Biochemist: The target is an acetyltransferase from the Terrabacteria group, possibly just one domain of it: MSPQIVTTLEGLTPAQLGGFFEGWPTPPSPETLHRMLCGSYRIALAMENEQVVGFAQAISDGVLTAFIPSLEVRPEWRGQGLGSRLMDTLLDQLAHLYAVDLCCDDNLIPFYERLGMQRGNAMVRRNYARQSGAR

The starting nanobody, numbered sequentially along its chain, is: QVQLVESGGRLVQTGGSLRLSCAASGDTSSIRAMGWFRQAPGKEREFVAAIEWKSGNTYYADSVAGRFTISRDNAKNTVALQMNSLKPEDTAIYYCAADVSLFISSGKYYWGQGTQVTVSS

Here is the predicted structure of the unmutated complex.
Amino acid sequence: MSPQIVTTLEGLTPAQLGGFFEGWPTPPSPETLHRMLCGSYRIALAMENEQVVGFAQAISDGVLTAFIPSLEVRPEWRGQGLGSRLMDTLLDQLAHLYAVDLCCDDNLIPFYERLGMQRGNAMVRRNYARQSGAR
Amino acid sequence: QVQLVESGGRLVQTGGSLRLSCAASGDTSSIRAMGWFRQAPGKEREFVAAIEWKSGNTYYADSVAGRFTISRDNAKNTVALQMNSLKPEDTAIYYCAADVSLFISSGKYYWGQGTQVTVSS
Repeated sequence: MSPQIVTTLEGLTPAQLGGFFEGWPTPPSPETLHRMLCGSYRIALAMENEQVVGFAQAISDGVLTAFIPSLEVRPEWRGQGLGSRLMDTLLDQLAHLYAVDLCCDDNLIPFYERLGMQRGNAMVRRNYARQSGAR
Repeated sequence: QVQLVESGGRLVQTGGSLRLSCAASGDTSSIRAMGWFRQAPGKEREFVAAIEWKSGNTYYADSVAGRFTISRDNAKNTVALQMNSLKPEDTAIYYCAADVSLFISSGKYYWGQGTQVTVSS
């Protein structure tokens, strides 16, 4: 069975949001991830057995541009096309905007190019004390 | 591809000072920042301090701000953590870490094996 992809947070609780940010030294908690999704302009969530097994989020002014900071798939669901389905659903919701941008590591460039995106340059700044997003 | 070696952890008394050091070797051109994390028994790993390699900007956890100072020596690919006014709650294994992540999505870090700091009353 393939996970169902939904675009609403209705009824979603932090208890449904575990298992993301693998490899992060101080990752966001499920509670913090819930806050991130609530603050997003558009989302896509992959649901299986009432758990979120993947998500994509966009932030935007609603007028001209969006940025996609996160595409996450739980390790046990990777390699099954779920990332592409999440991105397709998210990008469909952003079709009214002039620009949709993201950043990714080199190994993901082919994945995003297959979705019609092109490489660019980025500038990055991180406040290392704030990686978890905790209040 | 990046190897990190910490040194300097030991037993010190409350109010004392200690300096930790971490040397990076291997493919160090990819390092964006280096820093320190710590983990006390029964607690989750927590951020302590970081310094950006190029800019020298520094970042501190609230619990150590004003007491700890992070510094770097780019020529030797080392970072140091000067720990002053030590408290029993600073007792932990201290890990050196190097952030080689290009972007937020990767979370790619290299880690040392850790050095024990014990602060006695």

Structural biologist: Every structure and outcome here is a computational prediction, and none is measured in an assay.

Biochemist: The first trial edits the binder's tyrosine 59 to lysine, in CDR2. Would this variant outcompete the starting design for the target?

Structural biologist: No, it is predicted to lose, so the starting design remains the current lead. Tyr59 hydrogen-bonds to the backbone of target Arg126 and rests against target Asn127 and Tyr128. Lysine cannot be placed reliably, so a preference for a ring here is only an inference.

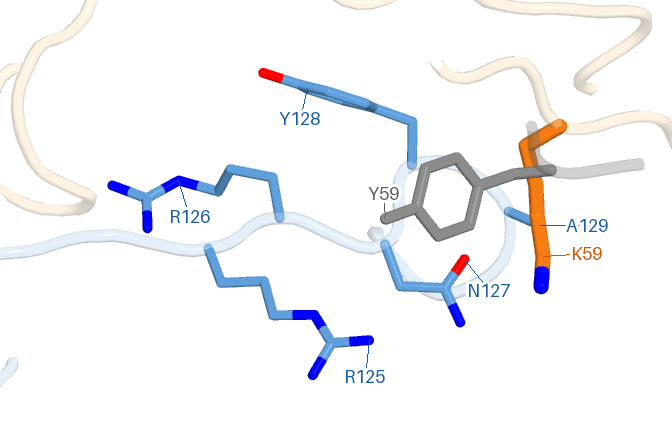
Tyrosine 59 to lysine near target Arg126, Asn127 and Tyr128, with the old side chain gray, the new one orange and target residues blue. Throughout, dashed lines are the polar contacts of just the one model drawn; the discussion ignores those that don't recur across predictions.

Biochemist: Does isoleucine 104 to glutamine, in CDR3, reduce affinity?

Structural biologist: No, predicted affinity stays about level, and the edit is not kept. Ile104 lies against target Trp24, whereas glutamine only grazes target Pro69, Ser70, Cys103 and Cys104. That hydrophobic contact seems dispensable here.

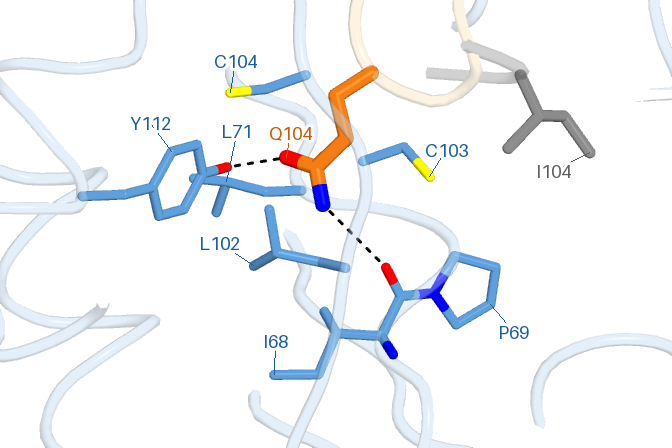
Isoleucine 104 to glutamine near target Pro69, Cys103 and Cys104, with the old binder overlaid on the new pose.

Biochemist: Is serine 106 to glycine, also in CDR3, predicted to bind more strongly?

Structural biologist: Yes, it appears to, and it becomes the current lead. Serine's hydrogen bond to target Asp105 disappears, and glycine merely brushes target Trp24 and Gln131. The binder's Ile104 shifts from target Trp24 to Pro69. Glycine's flexibility may let the loop resettle, but the contacts don't explain the gain.

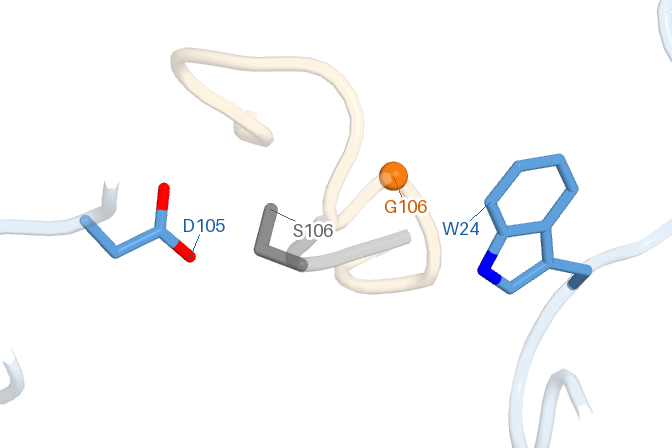
Serine 106 to glycine, with target Trp24 and Asp105.

Biochemist: Does leucine 102 to lysine, in CDR3, make a stronger binder?

Structural biologist: Yes, stronger in the predictions, and it is carried forward. Leucine sits against target Asp105, with backbone hydrogen bonds to that residue and target Arg126. Lysine keeps the backbone bond to Asp105 and adds a salt bridge to Asp106, on a target helix. A positive charge probably suits this acidic patch better than a hydrocarbon. The binder's Phe103 also gains a backbone bond to target Asp105.

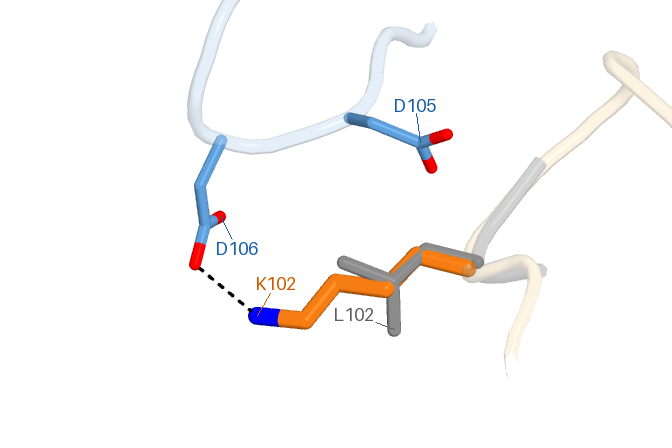
Leucine 102 to lysine, with target Asp105 and Asp106.

Biochemist: Would serine 105 to isoleucine, in CDR3, outcompete the current lead?

Structural biologist: No, it is expected to lose, so we keep serine. Ser105 only skims target Trp24 and Asp105, while isoleucine nestles against target Pro69, Ser70, Cys104 and Tyr112. Other contacts rearrange, and the binder's Glu52 loses its hydrogen bond to the target's Arg126 backbone. Fitting the branched side chain may cost more than it earns.

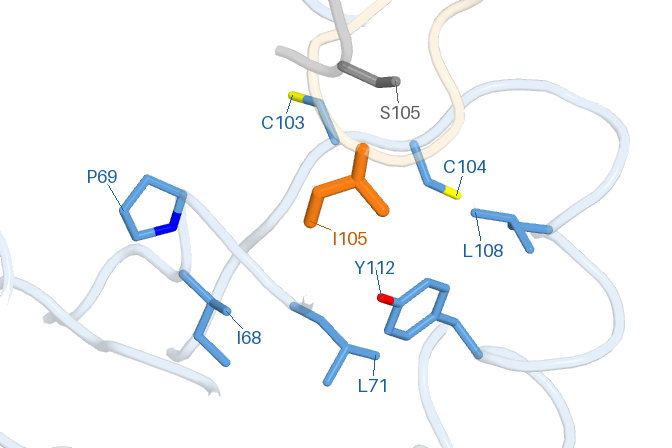
Serine 105 to isoleucine, with target Pro69, Cys104 and Tyr112.

Biochemist: Take isoleucine 104 to arginine, lysine 108 to tyrosine and tyrosine 109 to asparagine, all in CDR3. Do they reduce affinity?

Structural biologist: Yes, predicted affinity falls sharply, and none is kept. Arg104 adds hydrogen bonds to target Ser70 and the Pro69 backbone. Tyr108 reaches target Pro25 and Tyr128, where lysine has no stable contact. But Asn109 gives up tyrosine's contact with Pro25, and the binder's framework Arg45 loses its bond to that proline's backbone. Disturbing this patch may outweigh the additions, though no edit is isolated.

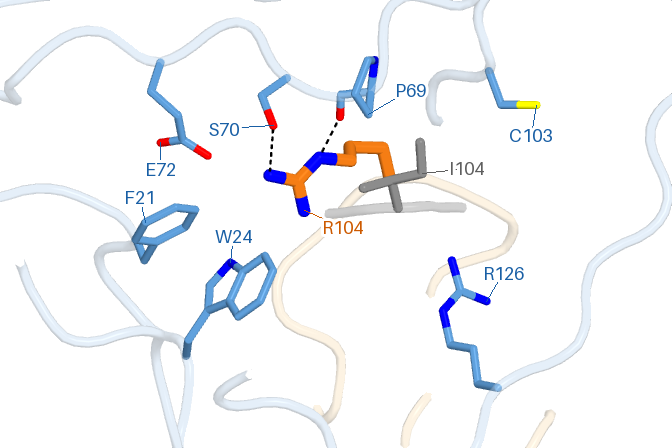
Isoleucine 104 to arginine, with target Trp24, Pro69 and Ser70.

Biochemist: Is a binder with tyrosine 59 to histidine, glycine 106 to serine and glycine 107 to proline predicted to bind more strongly?

Structural biologist: Yes, it appears stronger, and all three edits enter the current lead. His59 keeps a ring against target Tyr128 but loses tyrosine's bond to the target's Arg126 backbone. In CDR3, the restored Ser106 meets target Asp105, and Pro107 settles against target Gly23 and Trp24, which glycine only skims. Replacing the glycines may stiffen the loop helpfully, but no single edit can take the credit.

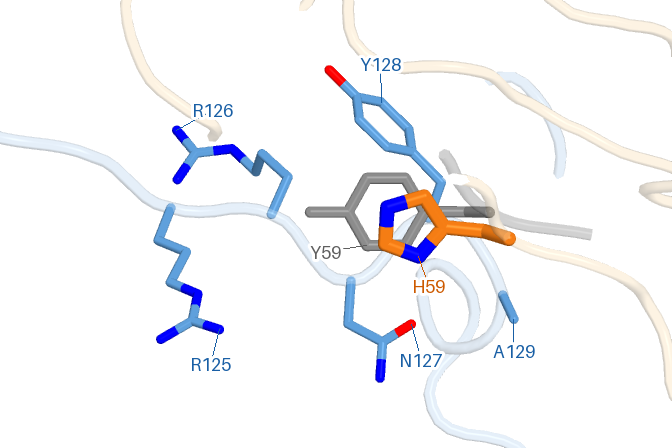
Tyrosine 59 to histidine, with target Arg126, Asn127 and Tyr128.

Biochemist: Do histidine 59 to tyrosine and, in CDR3, aspartate 99 to methionine and lysine 102 to tyrosine make a stronger binder?

Structural biologist: No, the predicted binding is much weaker, so the current lead stands. Tyr59 regains its bond to the target's Arg126 backbone. Met99 still touches target Tyr128 but lacks aspartate's hydrogen bond to it, and Tyr102 trades the salt bridge with target Asp106 for contacts with target Val124 and Arg126. Those polar losses are plausible causes, but cannot be separated.

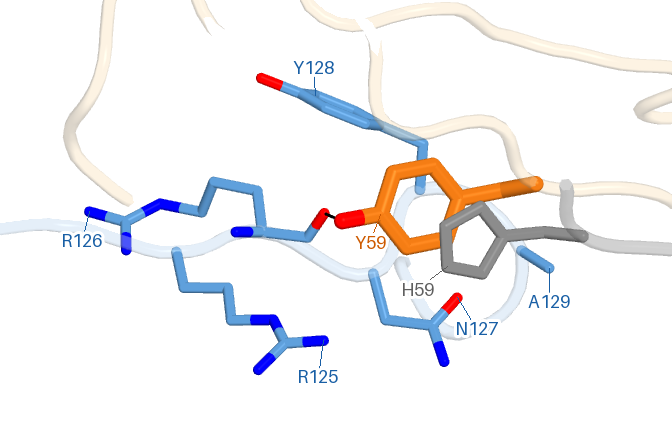
Histidine 59 to tyrosine, with target Arg126, Asn127 and Tyr128.

Biochemist: Would serine 105 to asparagine with proline 107 to valine outcompete the current lead?

Structural biologist: Plausibly not; they are modelled as evenly matched, and neither edit is kept. Asparagine preserves the hydrogen bond that Ser105 now makes to the target's Cys103 backbone. Valine, like proline, lies against target Trp24, though it leaves target Gly23. Similar chemistry seems to do a similar job.

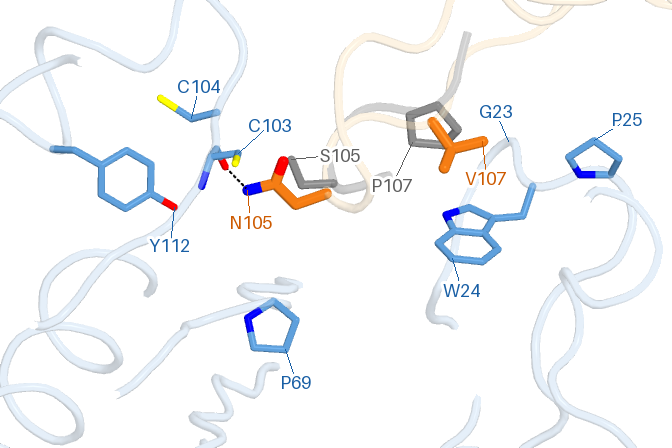
Serine 105 to asparagine and proline 107 to valine, with target Gly23, Trp24 and Cys103.

Biochemist: Do arginine 32 to threonine and alanine 33 to serine, in CDR1, plus phenylalanine 103 to valine, in CDR3, reduce affinity?

Structural biologist: Yes, the computed drop is large, and the edits are discarded. Position 32 is marginal with either side chain. Ser33 adds a hydrogen bond to target Tyr128, although the binder's His59 loses that residue. Phe103 spans target Cys103, Cys104, Ala122 and Val124, while valine reaches only the cysteines. That reduced hydrophobic coverage is a suspect, but this trial doesn't isolate it.

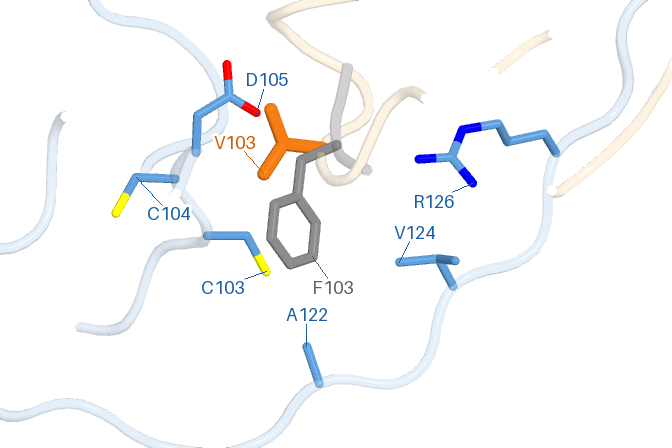
Phenylalanine 103 to valine, with target Cys103, Cys104, Ala122 and Val124.

Biochemist: Is phenylalanine 103 to proline with serine 105 to glutamate predicted to bind more strongly?

Structural biologist: No, it appears far weaker, so the current lead is unchanged. Proline abandons the ring's hydrophobic patch, making just a backbone bond to target Arg126. Glu105 loses serine's bond to the target's Cys103 backbone and brings negative charge close to target Asp106. Lost packing and repulsion could both contribute.

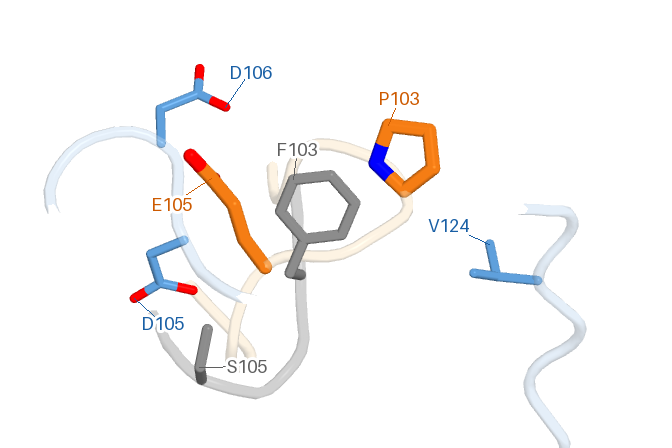
Phenylalanine 103 to proline and serine 105 to glutamate near target Asp105, Asp106 and Val124, with the old binder overlaid on the new pose.

Biochemist: Do arginine 32 to glutamine, phenylalanine 103 to methionine and serine 106 to aspartate make a stronger binder?

Structural biologist: No, a much weaker one by prediction, and none is retained. Gln32 stays peripheral. Met103 touches the target's cysteines but misses its Ala122 and Val124, and the binder's new Asp106 sits near the like-charged target Asp105. Added interactions with target Arg126, including a salt bridge from the binder's Asp99, apparently fail to compensate.

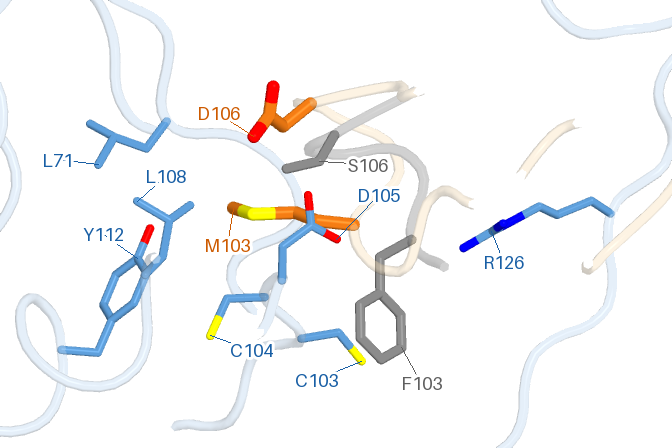
Phenylalanine 103 to methionine and serine 106 to aspartate, with target Cys103, Cys104 and Asp105.

Biochemist: Would phenylalanine 103 to leucine, alone, outcompete the current lead?

Structural biologist: No, it is predicted to lose badly, so phenylalanine stays. Leucine also retains target Cys103 and Cys104 while losing Ala122 and Val124, and some neighbouring contacts loosen. This edit isolates the position: hydrophobicity alone seems insufficient without the ring's breadth.

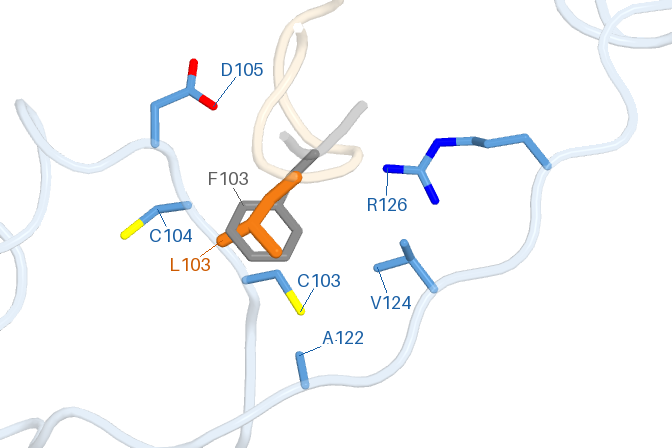
Phenylalanine 103 to leucine, with target Cys103, Cys104, Ala122 and Val124.

Biochemist: Does phenylalanine 103 to valine with isoleucine 104 to leucine reduce affinity?

Structural biologist: Yes, it lowers predicted affinity, and neither edit is adopted. Val103 again covers only the target's cysteines, and Leu104 exchanges target Trp24 and Arg126 for Pro69. The missing ring is the likelier cause, though the contacts don't explain why this drop is milder than with the other replacements at 103.

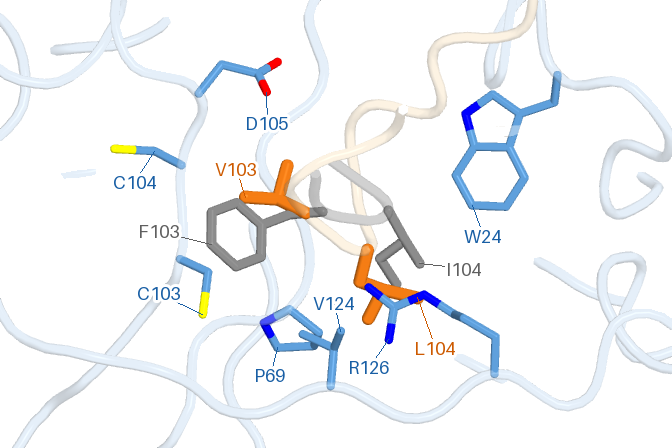
Phenylalanine 103 to valine and isoleucine 104 to leucine, with target Trp24, Pro69, Cys103 and Val124.

Biochemist: Is isoleucine 104 to valine with proline 107 to methionine predicted to bind more strongly?

Structural biologist: Yes, it appears to, and both edits are kept. Val104 holds target Trp24 while releasing Arg126. Met107 stays on Trp24 and swaps target Gly23 for Gln131, and the binder's Ser106 gains a hydrogen bond to target Asp105. A shorter side chain and a longer, flexible one may fit well together around the tryptophan, but their effects aren't separated.

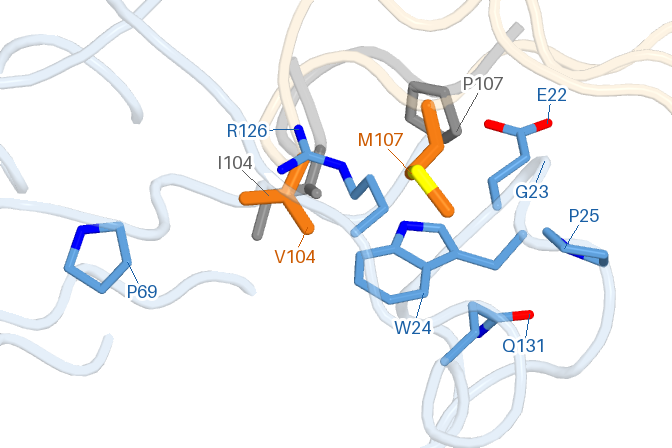
Isoleucine 104 to valine and proline 107 to methionine, with target Gly23, Trp24, Arg126 and Gln131.

Biochemist: Which design is best overall?

Structural biologist: That last one, with a confidently modelled interface and far stronger predicted binding than the start. It carries His59, Lys102, Val104 and Met107: QVQLVESGGRLVQTGGSLRLSCAASGDTSSIRAMGWFRQAPGKEREFVAAIEWKSGNTHYADSVAGRFTISRDNAKNTVALQMNSLKPEDTAIYYCAADVSKFVSSMKYYWGQGTQVTVSS

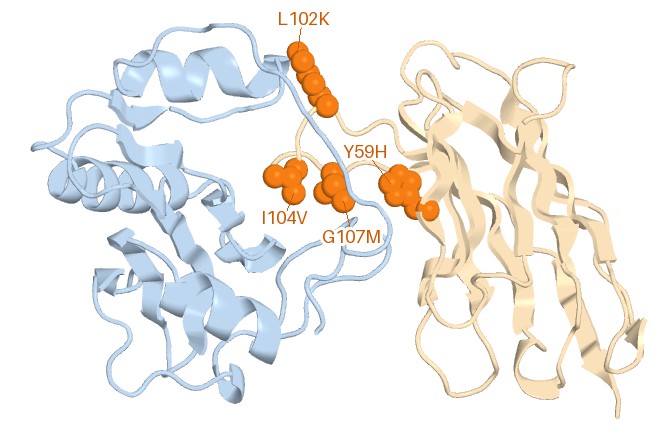
The final complex, with the target pale blue, the binder pale orange and side chains that differ from the start as orange spheres.

Biochemist: What does this target want from a binder?

Structural biologist: The predictions favor the broad ring of binder Phe103 across target Cys103, Cys104, Ala122 and Val124, and a positive charge at 102 facing target Asp106. Target Tyr128 is surrounded by binder Ala33, Phe47, Ala50, Glu52, a ring at 59 and the hydrogen-bonding Asp99. Target Pro25 is held by binder Phe37, Arg45, Tyr109 and Trp111, although most of these supporting residues are never edited alone.

In CDR3, the predictions favor a small polar residue at 105, serine or glycine at 106, and nonpolar side chains at 104 and 107 beside target Trp24, with some latitude at both. They argue against shrinking Phe103, against lysine at 59 and against isoleucine at 105. On evidence from combined edits only, they also disfavor acidic residues near the target's Asp105 and Asp106, and giving up binder Asp99 or Tyr109.